Reshaping a nanobody against a colicin D domain protein

The surface this nanobody covers is a largely hydrophobic helical face, bordered by strands and an exposed loop. It belongs to the target, a colicin D domain-containing protein from Haloferacaceae, of which the sequence here may be a single domain.

Target sequence: MGDRHRNSGASTPEKFKHASDFGVSGSWNKENKQKFKRALIDHITDSDTIVIDGTYHNKPVIHLFNTVTNNNVITSQSGEFISGWALSEDQKKHITTTGDL

Starting nanobody: EVQLVESGGGLVQAGGSLRLSCAASGSTFFFILQRWYRQAPGKQRELVASIENTRGIKYVDSVKGRFTISRDNAENTLYLQMNSLKPEDTAVYYCWDLGVGFFHFGYWGQGTQVTVSS

Modelled complex:
Amino acid sequence: MGDRHRNSGASTPEKFKHASDFGVSGSWNKENKQKFKRALIDHITDSDTIVIDGTYHNKPVIHLFNTVTNNNVITSQSGEFISGWALSEDQKKHITTTGDL
Amino acid sequence: EVQLVESGGGLVQAGGSLRLSCAASGSTFFFILQRWYRQAPGKQRELVASIENTRGIKYVDSVKGRFTISRDNAENTLYLQMNSLKPEDTAVYYCWDLGVGFFHFGYWGQGTQVTVSS
């Protein structure tokens, strides 16, 4: 496994485009990648974050959903980061009822 | 790659005890934060207990005084001692380790079934 991050700040990879929802803004560079990783760890370990078994694009995933911030982090069942963003109210209803996004 | 393997589950009568183990293979526990979760049928996974490297141990209220989390760093093994078991403790129990893969957040075991009969 490896995150192949050869970006020089010209564009943000799709799975990282919502870093500002987690309090990380600015260009896609080494510093901001580490800040985003830290923010994701803080999110995952937060006491208000619950675990929801569900799907994303019809694949089995784990949602790590914070009920206070409405941020959701999606990982594979093995824990690999897939994506994350602040959910809309409709998305929140979906994952808390069916686990699907 | 870290693999976590739970064992020690089974069928036990109410009031009984079980000791769950979670062994890391392929790699070691990161030793920062480990947790036990459980999932009863039709419910979301719930935190049961956590052990943090520098900050001690926390339990959900429903298990305080009955369950004890511990770890053996030399054996890379996390434990959950479950005493005074009740039917409402019936669930699949999962261990979890924070880990430190690059953008790999948390490692889950496959779970071990605990069934407490009345």
């Amino acid at each position: 496994m490896g995150d192949r991050h050869r970006n020089s700040g010209a564009s943000t990879p799709e799975k990282f485009k919502h870093a500002s929802d987690f309090g990380v803004s600015g260009s896609w560079n080494k510093e901001n990648k580490q800040k985003f990783k830290r923010a994701l760890i803080d999110h995952i370990t937060d006491s208000d974050t619950i675990v929801i078994d569900g799907t994303y694009h019809n694949k089995p995933v784990i949602h790590l959903f914070n009920t206070v911030t409405n941020n959701n982090v999606i990982t594979s069942q093995s824990g690999e980061f897939i994506s994350g963003w602040a959910l809309s109210e409709d998305q929140k209803k979906h994952i808390t009822t069916t686990g699907d996004l | 790659e870290v693999q976590l393997v739970e064992s020690g589950g089974g069928l036990v009568q109410a009031g009984g005890s079980l000791r769950l183990s979670c062994a890391a293979s392929g790699s070691t526990f990161f030793f920062i934060l480990q947790r036990w979760y459980r999932q009863a049928p039709g419910k979301q996974r719930e935190l049961v207990a956590s052990i943090e490297n520098t900050r001690g141990i926390k339990y959900v209220d429903s298990v305080k005084g009955r369950f004890t989390i511990s770890r053996d760093n030399a054996e890379n093994t996390l434990y959950l001692q479950m005493n005074s078991l009740k039917p409402e403790d019936t669930a699949v129990y999962y261990c979890w380790d924070l880990g430190v893969g690059f953008f790999h957040f948390g490692y889950w075991g496959q779970g071990t079934q605990v069934t407490v009969s009345s």

All structures and binding outcomes here are computational estimates, and none has been measured. Residues are numbered sequentially along each chain, without an antibody numbering scheme. Each trial makes one swap in the baseline, the best design so far, and only a predicted improvement is carried forward.

Gly101, in the binder's CDR3 loop, only grazes target Lys37. How would binding shift with Gly101Ala? It is predicted to stay about the same. Alanine finds no lasting contact, while packing against Lys37 passes from binder Phe103 to Phe102, and binder Gln44 reaches target Ile52. The added methyl group seems merely tolerated.

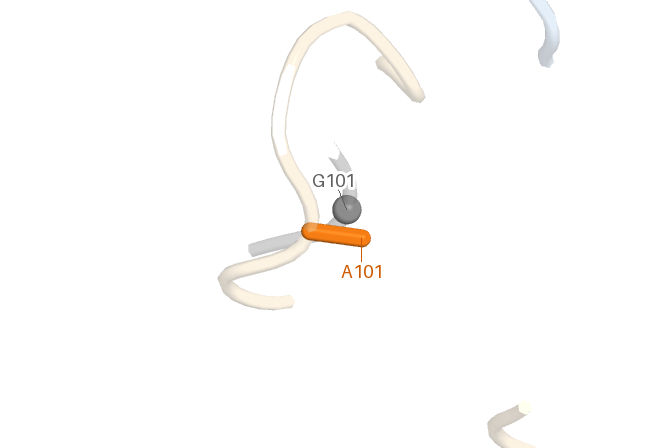
Gly101Ala, with no target residue near enough to draw; close-ups show the old side chain in gray, the new in orange and any target residues in blue. Dashes in these pictures mark polar contacts in a single prediction; some don't hold up in repeat predictions, and the text doesn't count them.

Binder Arg35, in CDR1, hydrogen-bonds to the backbone of target Thr45. Is the Arg35Pro variant a stronger binder than the baseline, or a weaker one? Neither, by prediction. Proline loses the bond, but the nanobody shifts and makes new links, including a salt bridge from its Glu52 to target Arg38 and a hydrogen bond from its Tyr37 to the backbone of target Ile44. These may offset the loss.

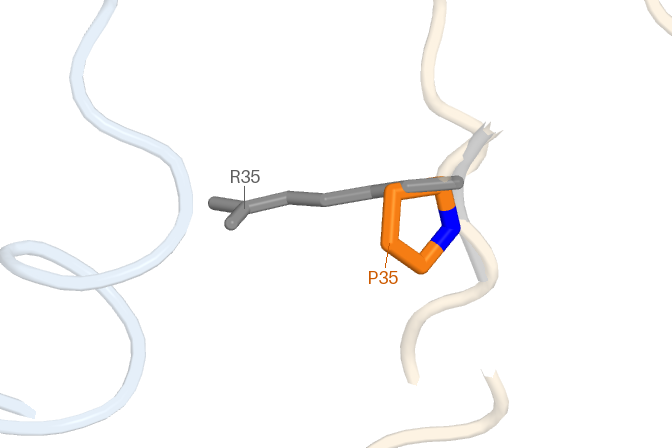
Arg35Pro, with the old binder laid onto the new pose and no target residue close enough to draw.

In CDR3, Phe103 nestles among target Phe16, Phe36, Lys37, Leu40 and Phe81, and pairs its backbone with that of Phe81. Does Phe103Gln reduce affinity? Yes, predicted affinity falls. The variant cannot be placed reliably on the target, so its contacts are unknown, but a polar amide is probably a poor substitute for a ring in such oily surroundings.

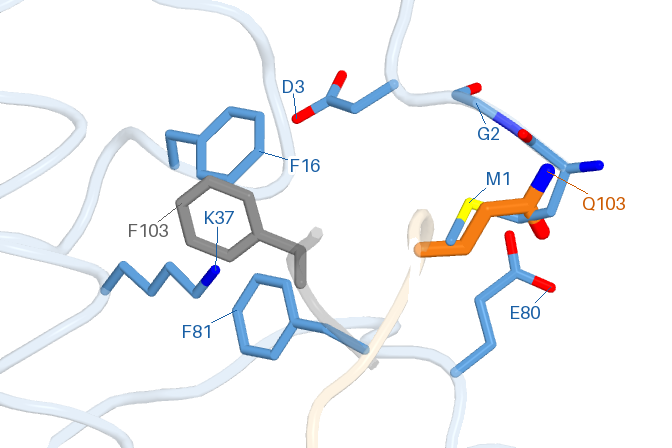
Phe103Gln laid onto the earlier design's pose, near target Phe16, Lys37 and Phe81.

Leu98, also in CDR3, brushes target Ile41 and Thr45. Would the Leu98Glu variant outcompete the baseline? Plausibly not; they are modelled as evenly matched. Glutamate rests against Ile41, perhaps using its hydrocarbon stem. Binder Gly101 and Phe102 gain contacts with target Lys37, while binder Phe103 loses its packing on Lys37 and Leu40, so the changes may cancel.

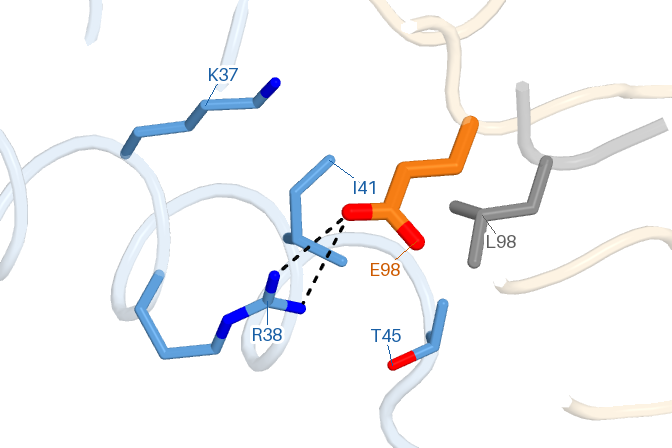
Leu98Glu beside target Lys37, Arg38, Ile41 and Thr45.

Phe102 in CDR3 makes only glancing contact with target Lys37. Would Phe102Gly be a step backward? No, it is a predicted step forward, and it enters the baseline. Glycine touches Lys37 just as lightly, so contacts do not explain the gain. Removing a little-used ring and freeing the backbone may help the neighboring residues settle.

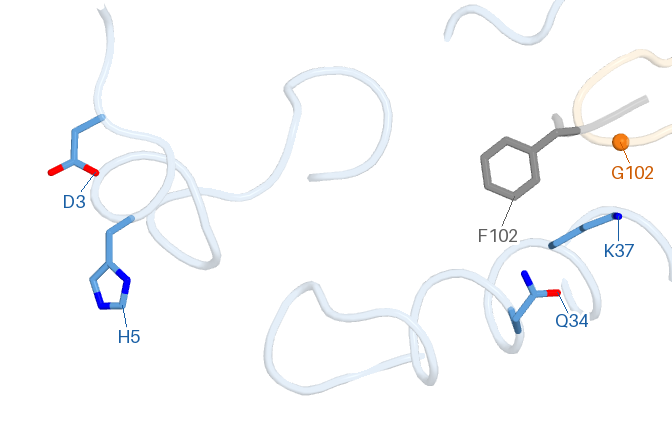
Phe102Gly with target Asp3, His5, Gln34 and Lys37.

Binder Phe30, in CDR1, has no lasting contact with the target. Can you say whether Phe30Met raises binding? It doesn't; computed binding is flat. Methionine also stays clear of the target, which probably explains the indifference. Some packing appears elsewhere, such as binder Trp96 against target Ile44, without evident benefit.

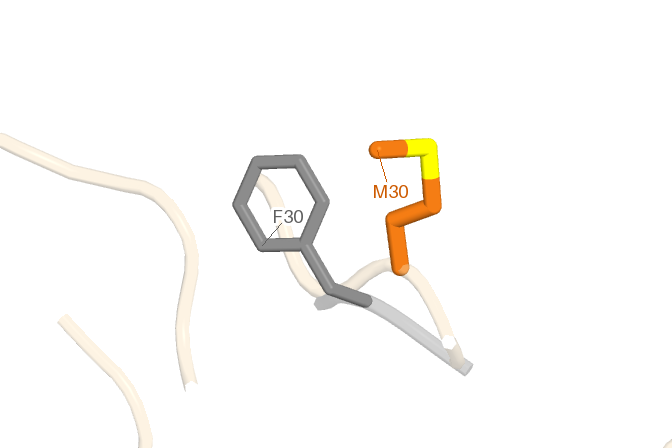
Phe30Met, with the old binder laid onto the new pose and no target residue within drawing range.

The binder's Asn53, in CDR2, likewise has no steady partner. How would binding shift with Asn53Asp? It is expected to hold level. Aspartate makes no contact either, so its charge is probably too remote to matter. A new hydrogen bond from the backbone of binder Val100 to target Lys37 brings no clear advantage.

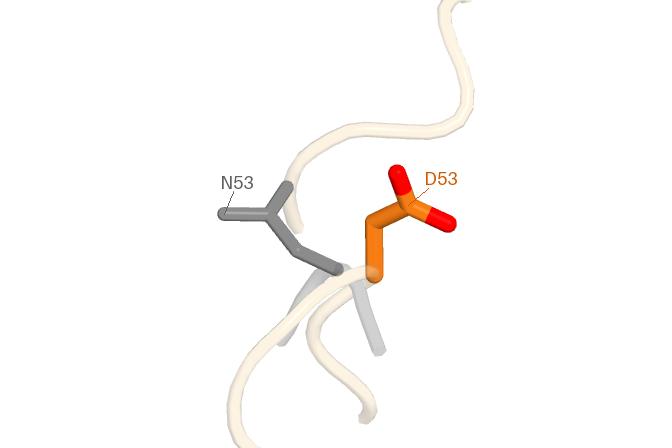
Asn53Asp, with the old binder laid onto the new pose and no target residue near enough to show.

In the current baseline, binder Phe103 lies against target Phe16, Lys33, Phe36, Lys37, Leu40 and Phe81. Does Phe103Trp make a stronger binder or a weaker one? A stronger one, by prediction, and the swap joins Phe102Gly in the baseline. Tryptophan keeps the backbone bond to Phe81 and all those neighbors except Phe16. It gains no new partner, but its broader ring may fill the pocket better. Together with the glutamine result, this suggests a preference for a large hydrophobic surface.

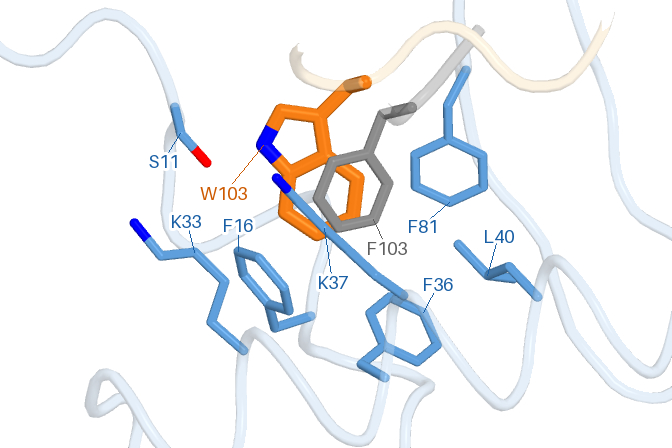
Phe103Trp among target Phe16, Lys33, Phe36, Lys37, Leu40 and Phe81.

Phe105 in CDR3 presses against target Lys37, Leu40, Ile41, Ile44 and Phe81, and its backbone bonds to that of Gly79. Does Phe105Leu reduce affinity? No, predicted affinity seems steady. Leucine gives up Lys37 and Ile41, keeps the rest and reaches target Thr75. Apparently a nonpolar side chain can serve here without being aromatic.

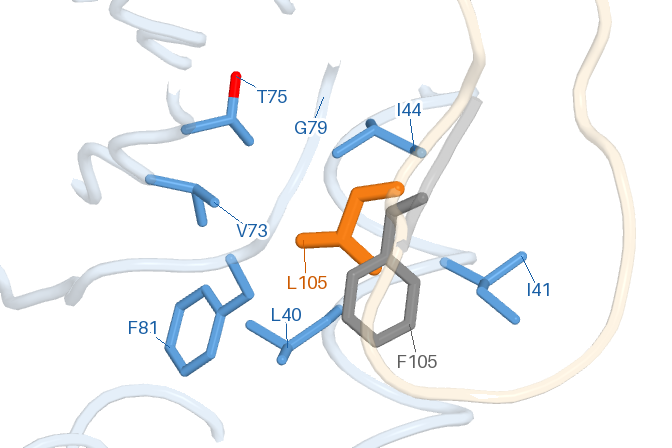
Phe105Leu with target Leu40, Ile41, Ile44, Thr75 and Phe81.

This trial returns to binder Arg35 and its bond to the backbone of target Thr45. Would the Arg35Tyr variant outcompete the baseline? No, it is predicted to lose by a wide margin. Tyrosine leans on Thr45 without the hydrogen bond, and binder Val100 comes away from target Ile41. A rigid, neutral ring may fit poorly where a flexible, charged chain sat.

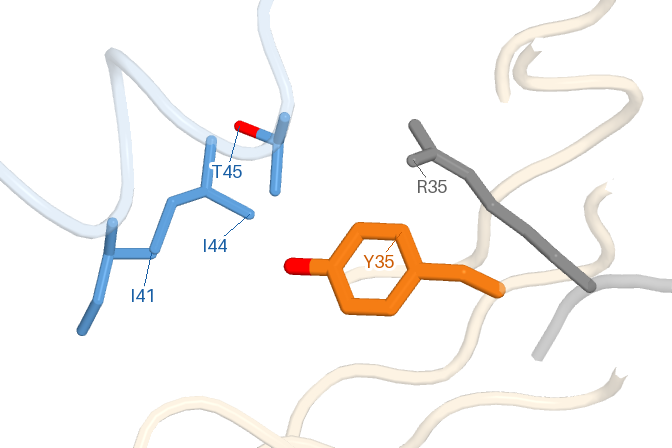
Arg35Tyr beside target Ile41, Ile44 and Thr45.

The baseline still has Phe105 on the patch around target Leu40, Ile44 and Phe81. Would Phe105Tyr be a step backward? Yes, modelled binding worsens. Tyrosine retains most of the contacts but loses target Lys37, and binder Val100 leaves target Ile41. The only chemical addition is a hydroxyl, which is probably costly to bury among nonpolar groups.

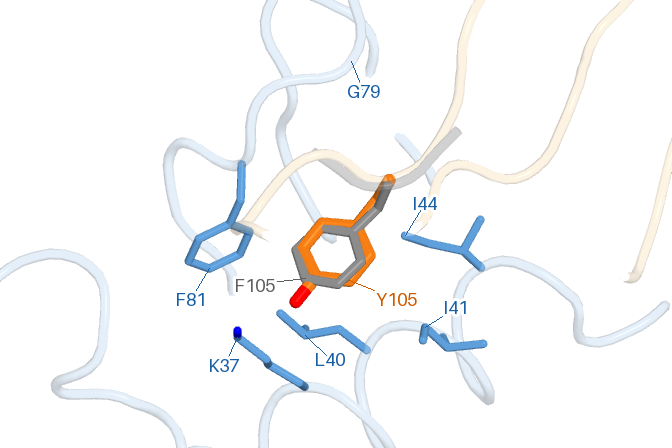
Phe105Tyr with target Lys37, Leu40, Ile41, Ile44 and Phe81.

Phe105Asp replaces the same binder ring on that patch with a short acid. Does it raise binding? It doesn't; it lowers predicted binding. The nanobody adopts a different pose, with the aspartate off the patch and against target Glu80. Lost hydrophobic packing and repulsion between the negative charges are both likely contributors.

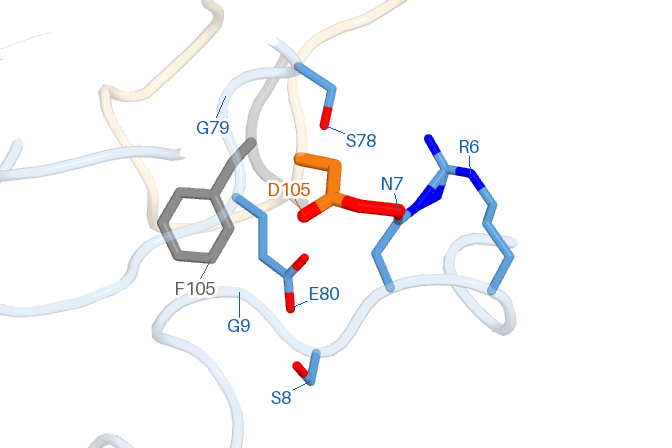
Phe105Asp, with the old binder laid onto the new pose, near target Arg6, Ser78, Gly79 and Glu80.

Phe105His puts a different ring where the binder meets target Leu40, Ile44 and Phe81. How would binding shift? It is predicted to weaken sharply. Histidine only skims target Gly79, and the pose moves, bringing binder Ile32 onto target Ile44 and Thr45 while binder Trp103 loses target Lys33. The smaller, polar ring seems unable to hold the hydrophobic patch.

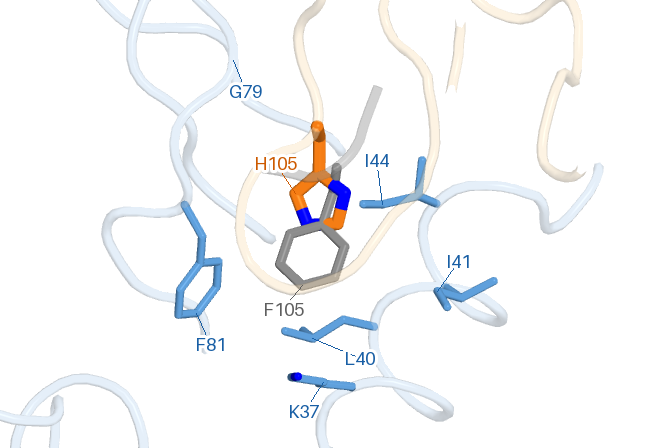
Phe105His with target Leu40, Ile41, Ile44, Gly79 and Phe81.

Tyr107, at the end of CDR3, lightly touches target Ser78. Which better describes the Tyr107His variant, stronger or weaker? Much weaker, according to the prediction. Histidine has no lasting target contact, and the pose shifts. So faint an original contact hardly explains the drop; tyrosine may instead support the shape of the binder's own loop.

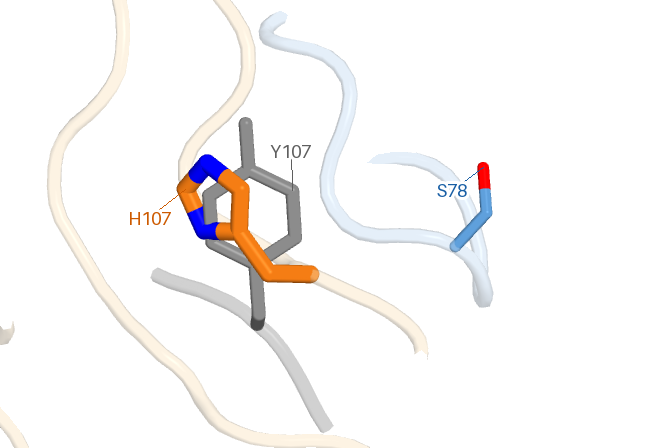
Tyr107His near target Ser78.

Its CDR3 neighbor Gly106 just grazes target Ser78 and Gly79. Does Gly106Tyr reduce affinity? No, predicted affinity rises greatly, and the baseline now carries this swap with Phe102Gly and Phe103Trp. Tyrosine lies against target Leu64, Thr75 and Gly79 and hydrogen-bonds to Thr75. It probably fills space that glycine left empty, on a surface that offers both nonpolar packing and a polar partner.

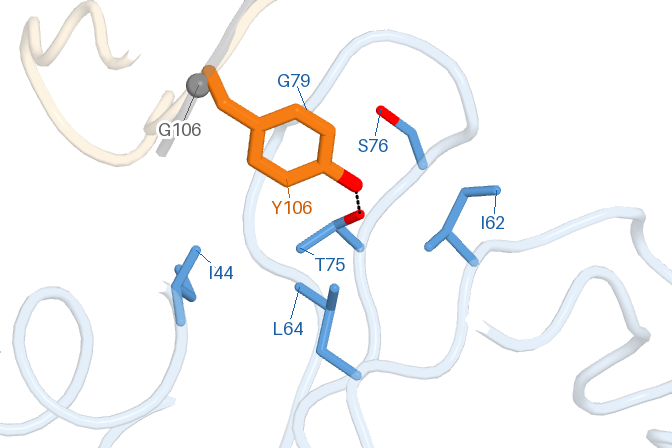
Gly106Tyr among target Ile62, Leu64, Thr75, Ser76 and Gly79.

In this baseline, binder Arg35 both rests on target Thr45 and bonds to its backbone. Would the Arg35Ser variant compete better for the target? No, it is expected to lose. Serine makes no steady contact; although it can form hydrogen bonds, it is probably too short to reach.

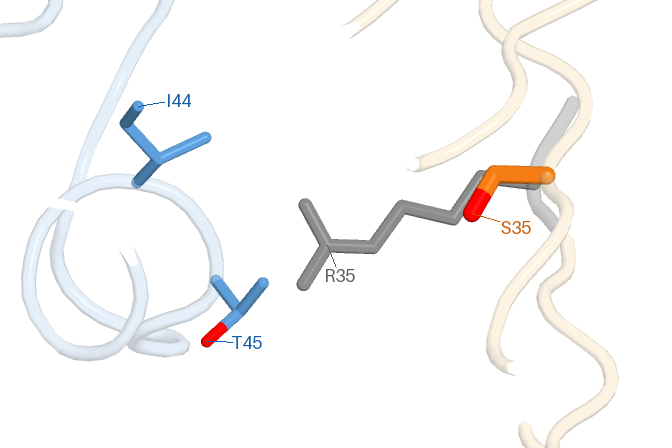
Arg35Ser near target Ile44 and Thr45.

Arg35Lys exchanges that same partner of target Thr45 for another basic residue. Would this be a step backward? No, the prediction is more like standing still. Lysine only brushes target Ile44, and binder Trp96 gains packing there. The bond to Thr45 thus seems dispensable, and length or positive charge may matter more.

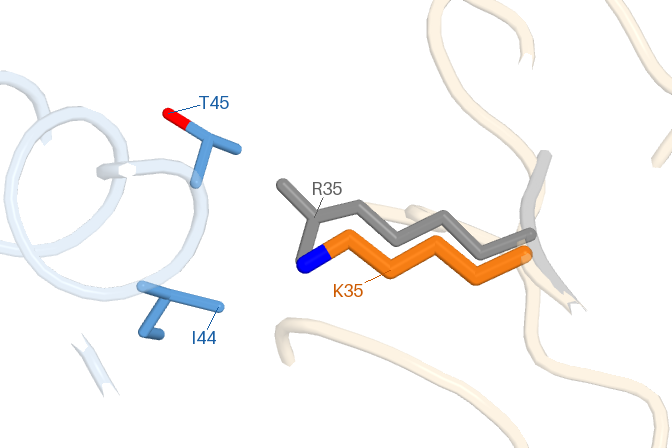
Arg35Lys near target Ile44 and Thr45.

With Tyr106 now beside it, binder Phe105 still covers target Lys37, Leu40, Ile41, Ile44 and Phe81. Does Phe105His raise binding in this setting? It doesn't; computed binding drops steeply again. No reliable pose emerges, which suggests that the neighboring tyrosine cannot make up for a polar ring at this position.

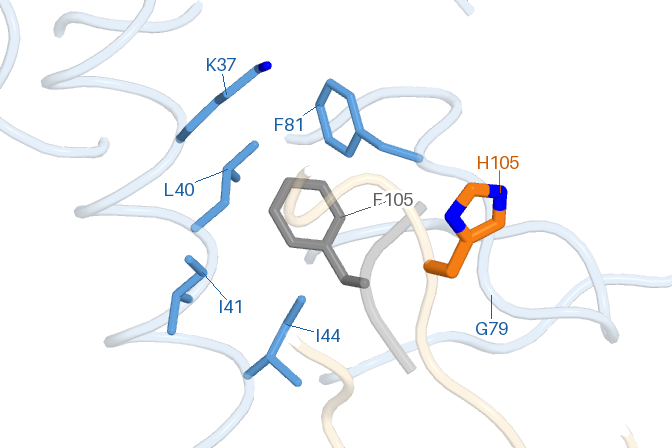
Phe105His laid onto the earlier design's pose, with target Leu40, Ile41, Ile44 and Phe81.

Arg35Gly removes the binder side chain that reaches target Thr45. How would binding shift? It is predicted to weaken greatly. Glycine holds no contact, and binder Leu98 and Val100 lose their packing on target Thr45 and Ile41, respectively. A long side chain here may help brace CDR3 in this pose. Proline managed without one, but in an earlier baseline and with a shifted pose.

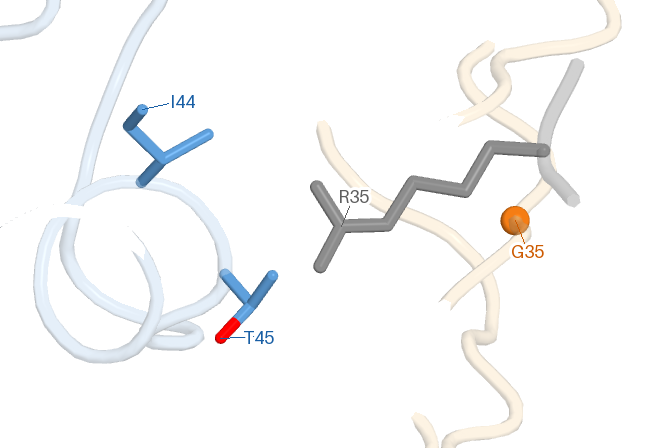
Arg35Gly near target Ile44 and Thr45.

The best design overall carries Phe102Gly, Phe103Trp and Gly106Tyr. It is predicted to bind far better than the starting nanobody, and its interface is modelled with confidence.

Final sequence: EVQLVESGGGLVQAGGSLRLSCAASGSTFFFILQRWYRQAPGKQRELVASIENTRGIKYVDSVKGRFTISRDNAENTLYLQMNSLKPEDTAVYYCWDLGVGGWHFYYWGQGTQVTVSS

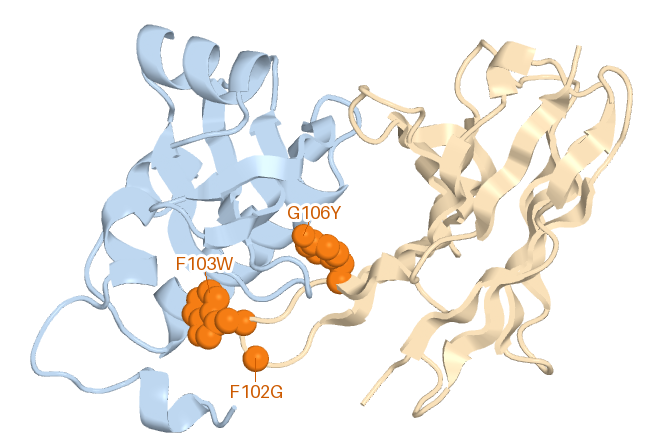
The whole final complex, with the target in pale blue, the binder in pale orange and the side chains that differ from the start as orange spheres.

The predictions favor a binder whose CDR3 pairs its backbone with target Gly79 and Phe81 while setting hydrophobic side chains against the helical face. Binder position 103 does best with a large aromatic, tryptophan among those tried. Position 105 calls for a nonpolar group, either phenylalanine or leucine. Tyrosine at 106 gives the largest predicted gain, packing on target Leu64 and bonding to Thr75. Glycine is preferred to phenylalanine at binder position 102, and tyrosine to histidine at 107, though neither preference is explained by direct contacts.

Around that core, the predictions favor a long, basic side chain at binder position 35, near target Ile44 and Thr45. Framework contacts, including binder Tyr37 on target Val51 and the salt bridge from binder Arg45 to target Asp53, appear in both the starting and final designs but were not tested. The swaps tried at binder positions 30, 53, 98 and 101 make little predicted difference. The choices to avoid are glutamine at 103, polar or charged groups at 105, histidine at 107, and serine, glycine or tyrosine at 35.